Engineer: The target is a DUF6916 domain-containing protein from Roseobacteraceae, possibly a single domain of it: MDIATLTPEQFEPLIGQPVSVATSQGELALTVVSVAPHSGDSRPDAAVRTGFTVTLSGPQSPMLEQGAWEITLPGVGAAALFLSPFDQTDTATRYEIIFN

The starting design is an 86-residue minibinder: SREYMKIRRAINRIIFGSGWDEEGRREKKENGRLILEELERLGVDDPAVKAVAGLLRTALENDDAEAIYLAALLMFVPFEAFIRRQ

The predicted pose of the binder on its target:
């Protein structure tokens, strides 16, 4: 699917739910934690979406390195999305995907 | 490592995660300052990263959000390459 057309409204029902990341070792589940719109930066029109950030949580290990990963979003479809780990605790790794 | 994640996040937020209204420009400046503070705190000595850090410092001194954005773009690849060598 076309990642430029994804909206925060497609992610909001997924909060608290797993999404599946395809890895060389099989699928890794990440839980959607939050969806946060960015501040406005230009006048929107019908073809331009407002930027937003999706935060996800996964196991502490394995940590997925920053990069493009094939992610399956239940009820939406699959796409290669740029996933960035930004925090890691003893129990979890947190990631963000920034849509702009 | 987790120590470099603050810098990575700040770079990503300048490039992708903030806009060009007044709030977005303020976010670029704040993240730019964070990048420089963390590079200093961690003693990052990579020549390519340091060269771009110099450009970022000048952009911040000039209060120039477009220059901050361009410095973050220029830093993205060499900083990720530096991380991989650690």
């Amino acid at each position: 699917m076309d990642i430029a057309t994804l909206t925060p409204e497609q992610f909001e029902p997924l909060i608290g739910q797993p999404v599946s990341v395809a890895t060389s070792q099989g699928e890794l589940a990440l839980t959607v934690v939050s969806v946060a719109p960015h501040s406005g930066d230009s006048r929107p029109d019908a073809a331009v979406r407002t930027g937003f950030t999706v935060t996800l949580s996964g196991p502490q290990s394995p940590m997925l390195e920053q990069g493009a990963w094939e992610i399956t979003l239940p009820g939406v479809g699959a796409a290669a999305l740029f996933l960035s780990p930004f925090d890691q605790t003893d129990t979890a790794t947190r990631y963000e995907i920034i849509f702009n | 490592s987790r120590e470099y994640m603050k810098i990575r996040r700040a770079i990503n937020r300048i490039i992708f995660g903030s806009g060009w209204d007044e709030e977005g420009r303020r976010e670029k400046k704040e993240n730019g300052r964070l990048i420089l503070e963390e590079l200093e705190r961690l003693g990052v000595d990579d020549p390519a990263v340091k060269a771009v850090a110099g450009l970022l410092r000048t952009a911040l001194e000039n209060d120039d959000a477009e220059a901050i954005y361009l410095a973050a773009l220029l830093m993205f690849v060499p900083f990720e390459a530096f991380i991989r060598r650690q």

Where do they meet?

Analyst: Every structure and binding outcome here is computed rather than measured. The binder's first helix lies across target strands carrying Ser84, Phe86, Gln88, Glu96 and Ile98, and reaches the target's loop residues Met63, Gln66 and Asn100. Binder Asp21 and Glu23 meet the target loop around Gly40, while Glu80, in the binder's fourth helix, hydrogen-bonds to target Gln66.

Engineer: What happens when the binder takes Phe16→Ile, Asp21→Pro and Phe76→Trp?

Analyst: That candidate ranks worse, so the start remains the incumbent, our best design so far. Ile16 still meets target Ile98 and adds Phe82, but Pro21 lets go of the target's Gly40 loop. The binder shifts, and its Glu80 loses the hydrogen bond to target Gln66. No single change can be blamed.

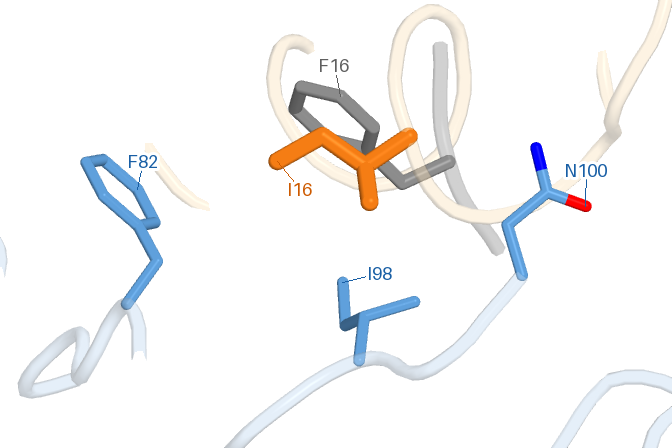
Phe16→Ile beside target Phe82, Ile98 and Asn100, with the old side chain gray, the new one orange and target residues blue. Each close-up shows one of several predicted models, with close polar atoms joined by dashes; some don't hold up in repeat predictions, and the text doesn't count them.

Engineer: What about Arg13→Lys, Glu23→Ser and Phe76→Ser?

Analyst: They rank worse. Lys13 lacks arginine's salt bridge to target Glu96, Ser23 only grazes target Ser39, and Ser76 gives up phenylalanine's faint contacts. Binder Glu80 again loses its bond to target Gln66, so several losses may contribute.

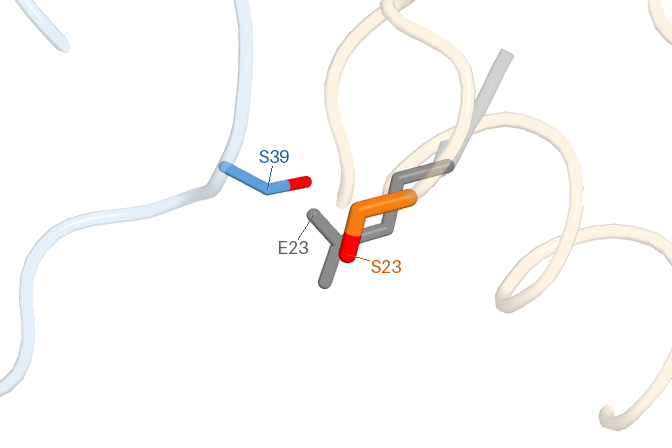
Glu23→Ser beside target Ser39.

Engineer: And Phe16→Ile with Asp21→Met?

Analyst: The pair ranks worse. Ile16 stays against target Ile98 but trades packing with target Asn100 for a backbone hydrogen bond. Met21 keeps target Gly40 and loses Asp41. Isoleucine branches close to the backbone and may fit this helical position poorly, though it isn't tested alone.

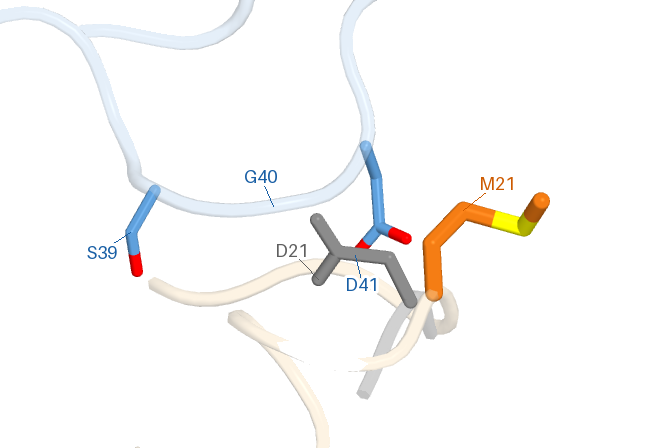
Asp21→Met beside target Ser39, Gly40 and Asp41.

Engineer: How do Met5→Phe, Arg8→Gln and Leu34→Ile fare?

Analyst: This candidate ranks better and becomes the incumbent. Like methionine, Phe5 nestles among target Met63, Pro85, Phe86, Asp87 and Gln88, and a rigid ring may cover that partly hydrophobic patch more snugly. Gln8 touches target Gln66 more lightly than arginine does, while position 34, in the second helix, stays off the interface. Their contributions can't be separated.

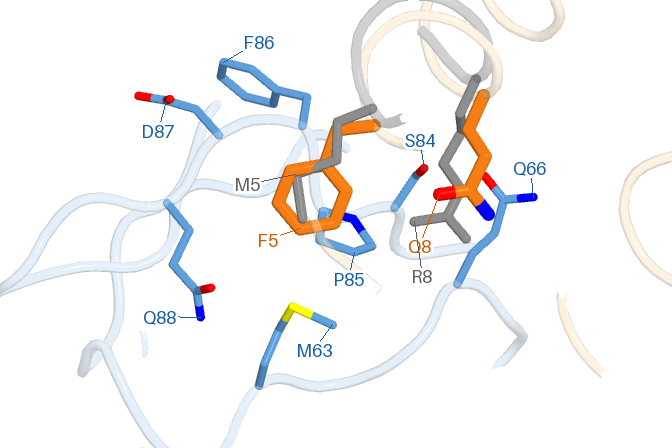
Met5→Phe and Arg8→Gln with target Met63, Gln66 and Ser84 through Gln88.

Engineer: From there, what do Ser1→Asn, Arg2→Asn and Gly19→His do?

Analyst: The ranking is about level, so the incumbent stays. Asn1 drops faint contacts at the binder's tip, Asn2 loses arginine's hydrogen bonds to target Gln88, and His19 skims target His38 and Ser39. Those bonds appear dispensable in this combination.

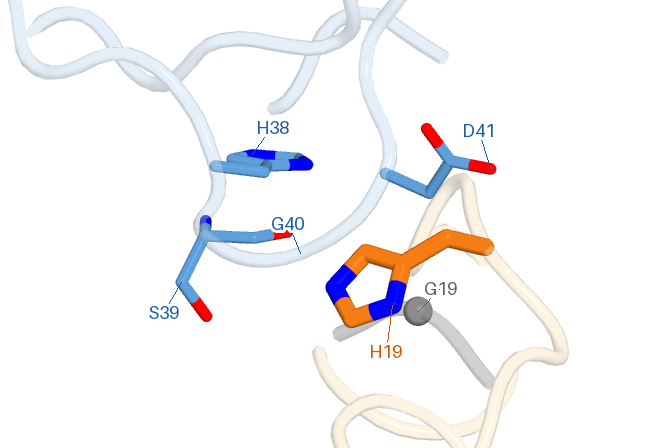
Gly19→His beside target His38 through Asp41.

Engineer: Suppose the changes are Arg2→Gln and Asp21→Asn.

Analyst: That ranks about the same, and neither is kept. Gln2 gives up the bonds to target Gln88, while Asn21 turns a light loop contact into a hydrogen bond with the backbone of target Gly40. Gain and loss may cancel, or both may matter little.

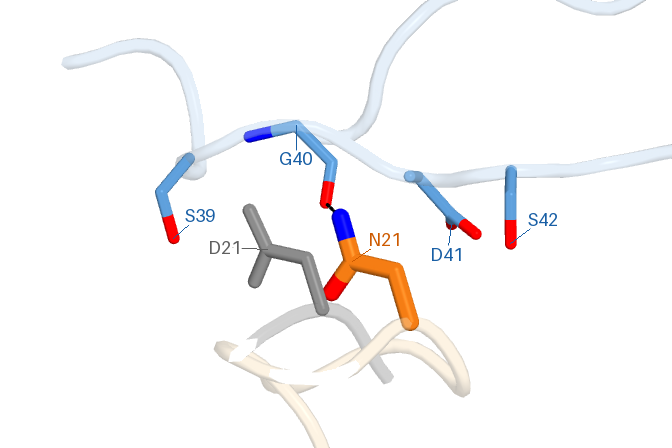
Asp21→Asn beside target Ser39 through Ser42.

Engineer: What comes of Lys6→Pro with Phe16→Leu?

Analyst: It ranks better, and both changes carry forward. Leu16 rests against target Ile98 and Asn100 as phenylalanine does, position 6 has no lasting target contact either way, and binder Phe5 loses target Gln88. The contacts don't explain the gain. Leucine generally suits helices and may fit more comfortably, whereas proline usually disrupts them.

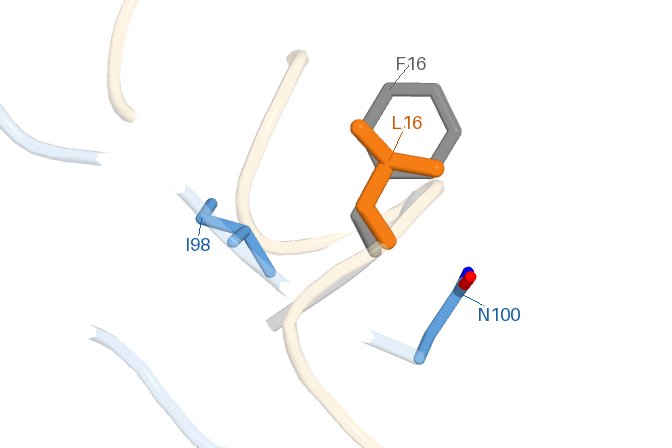
Phe16→Leu beside target Ile98 and Asn100.

Engineer: And Asn12→Gln, Ile15→His and Asp21→Ser?

Analyst: Together they rank far worse. Asn12 hydrogen-bonds to target Gln66 and Ser84; Gln12 loses that bridge and leans on target Phe82. Position 15 still just brushes target Asn100, and Ser21 loosens the contact with target Gly40. The likeliest cause is that glutamine, one carbon longer, puts the same amide group in an unsuitable place.

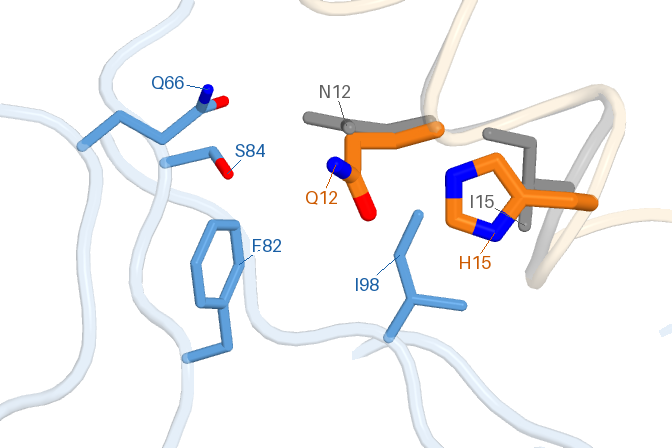
Asn12→Gln and Ile15→His with target Gln66, Phe82, Ser84 and Ile98.

Engineer: How about Arg9→Trp and Gly17→His?

Analyst: They roughly tie with the incumbent, which stays. Trp9 keeps contact with target Phe86 but, being uncharged, forfeits the salt bridge to target Glu96. In the loop after the first helix, His17 settles against target His38 and Ile98 and adds a backbone hydrogen bond to that histidine, possibly compensating.

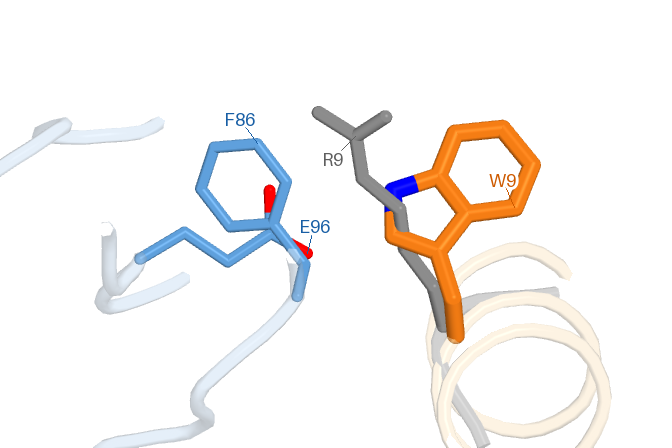
Arg9→Trp beside target Phe86 and Glu96.

Engineer: Where does Arg13→Asn with Gly19→His land?

Analyst: About even, so neither is adopted. Asn13 replaces the salt bridge to target Glu96 with a glancing contact, and His19 hardly reaches target Ser39. A positive charge at binder position 13 seems not to be essential.

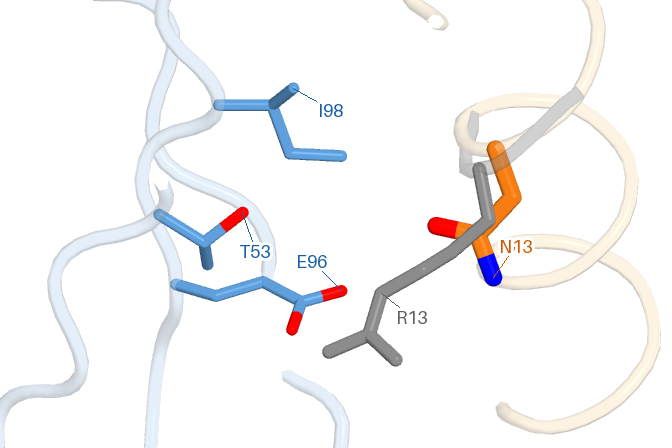
Arg13→Asn beside target Thr53, Glu96 and Ile98.

Engineer: And Arg13→Tyr with Pro78→Ala?

Analyst: That ranks better and takes over as incumbent. In place of the salt bridge, Tyr13 hydrogen-bonds to target Glu96 and lies against both it and Ile98. A ring tipped with a hydroxyl plausibly suits these charged and greasy neighbours. Position 78 makes no stable target contact, but removing proline could steady the fourth helix, so either change may help.

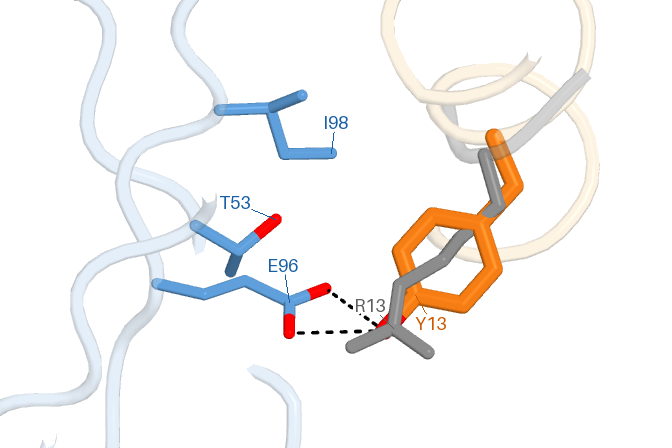
Arg13→Tyr beside target Thr53, Glu96 and Ile98.

Engineer: What about Tyr13→Trp and Leu16→Phe?

Analyst: The ranking hardly moves, and the incumbent holds. Trp13 loses the hydrogen bond to target Glu96 but covers target His38 and Ile98. Phe16 keeps target Ile98, adding Phe82 and a backbone bond to Asn100. Broader packing may offset the lost polar contact.

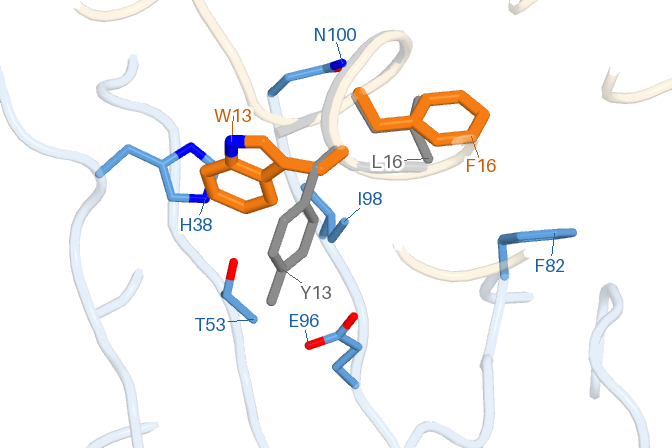
Leu16→Phe and Tyr13→Trp with target His38, Phe82, Glu96, Ile98 and Asn100.

Engineer: How do Ser1→Phe and Arg2→Met compare?

Analyst: They rank worse. Phe1 scarcely reaches target Met63, and Met2 touches target Gln88 without arginine's hydrogen bond to its backbone. Binder Gln8 also slips off target Gln66. Greasy side chains at this tip may stay too exposed to help.

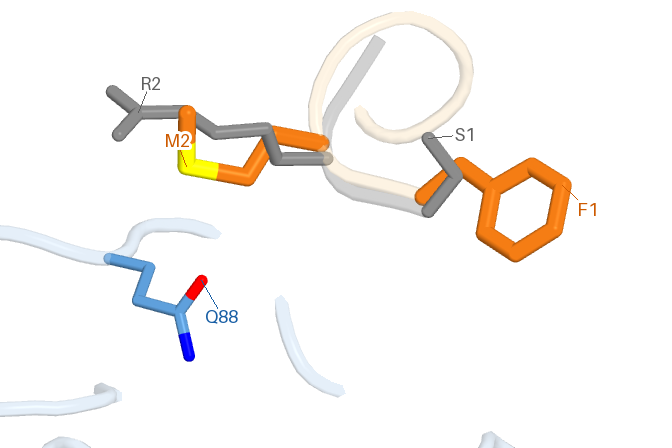
Arg2→Met and Ser1→Phe with target Gln88.

Engineer: And Arg2→Tyr with Glu23→Ser?

Analyst: This candidate ranks worse too. Tyr2 loses the bond to target Gln88 and finds no steady partner. In the second helix, Ser23 lacks glutamate's hydrogen bond to target Ser39, perhaps because it is too short, and binder Asp21 comes away from target Gly40.

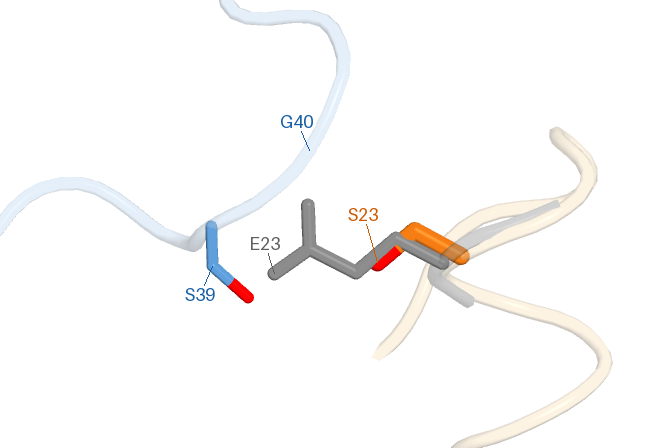
Glu23→Ser beside target Ser39 and Gly40.

Engineer: What if Gln8→Arg and Leu16→Phe restore those starting residues?

Analyst: The result ranks worse. Arg8 exchanges contact with target Gln66 for a salt bridge to target Glu65, while Phe16 meets target Ile98 just as leucine does. The contacts offer no clear cause, but an added salt bridge evidently doesn't guarantee stronger predicted binding.

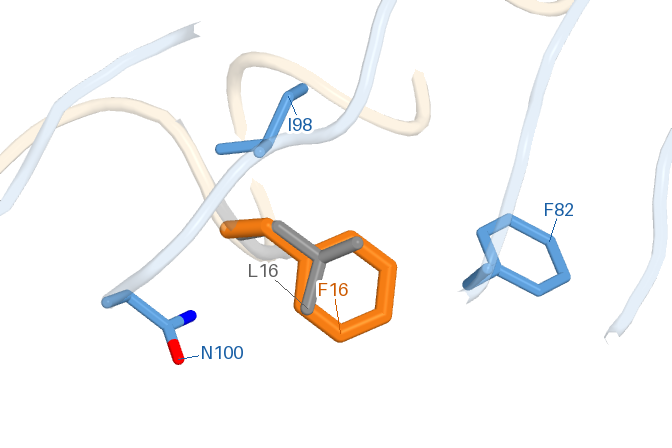
Leu16→Phe beside target Phe82, Ile98 and Asn100.

Engineer: What do Arg2→Tyr and Asn12→Tyr give?

Analyst: A candidate that ranks far worse. The binder can't be placed reliably, so what replaces the bonds to target Gln88, Gln66 and Ser84 is unknown. The earlier Tyr2 candidate suffers less, which suggests that a bulky ring can't fit where Asn12 bridges.

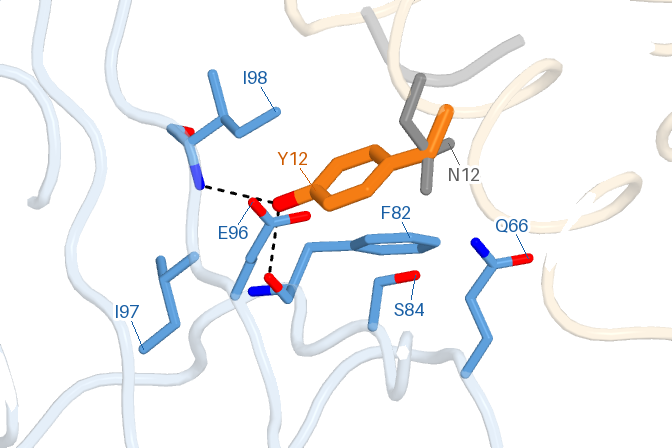
Asn12→Tyr with target Gln66, Phe82, Ser84 and Glu96 through Ile98.

Engineer: How about Ile11→Val, Glu37→Arg and Ala72→Gly?

Analyst: They rank better, and all are kept. These positions, in the first, second and fourth helices, have no persistent target contact before or after. Binder Glu23 gains packing against target Ser39, but the contacts explain little. A subtle adjustment within the binder's fold is one possibility.

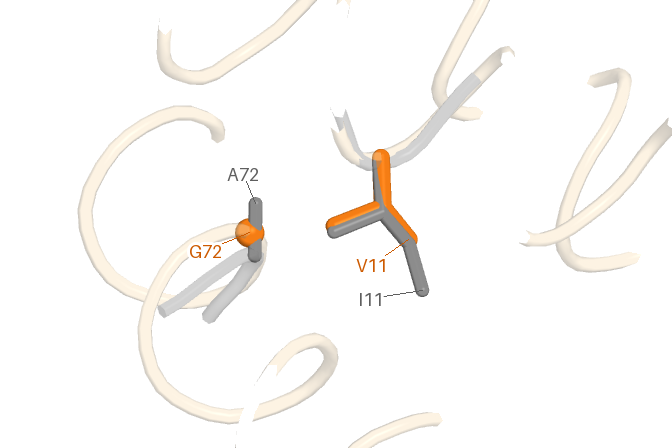
Ile11→Val and Ala72→Gly, with no target residue near enough to be drawn.

Engineer: Which design is best overall?

Analyst: That last candidate, which ranks far better than the start and has a confidently predicted interface: SREYFPIQRAVNYIILGSGWDEEGRREKKENGRIILRELERLGVDDPAVKAVAGLLRTALENDDAEAIYLAGLLMFVAFEAFIRRQ

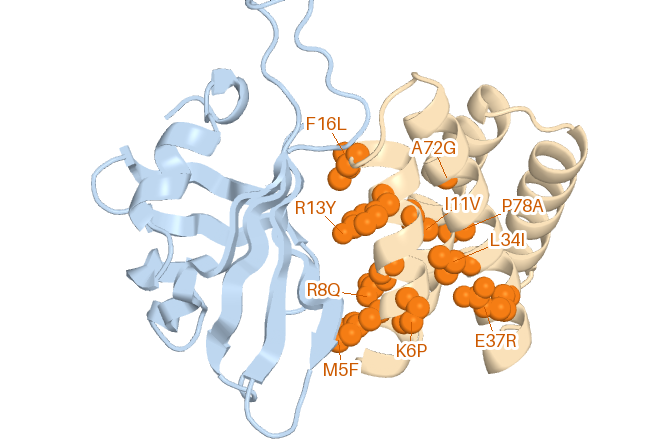
The final complex, with the target pale blue, the binder pale orange and side chains that differ from the start as orange spheres.

Engineer: So what does this target want from a binder?

Analyst: The predictions favor a helix laid across the target's strands, with a short amide, Asn12, bridging target Gln66 and Ser84. On either side they favor hydrophobic packing: Phe5 against target Met63, Pro85 and Phe86, and Leu16 against target Ile98. Binder Arg9 and Tyr13 combine packing with polar bonds to target Glu96, though candidates with tryptophan at either position hold level.

Around that core, binder Gln8 and Glu80 provide polar partners for target Gln66, binder Glu23 and Glu27 meet target Ser39, and binder Phe76 sets its ring against target Phe82.

The predictions argue most strongly against larger side chains at binder position 12, and also disfavor candidates with isoleucine at 16, serine at 23, or methionine or tyrosine at 2. Because the changes come in groups, each single-residue preference is an inference, and positions away from the interface deserve attention too.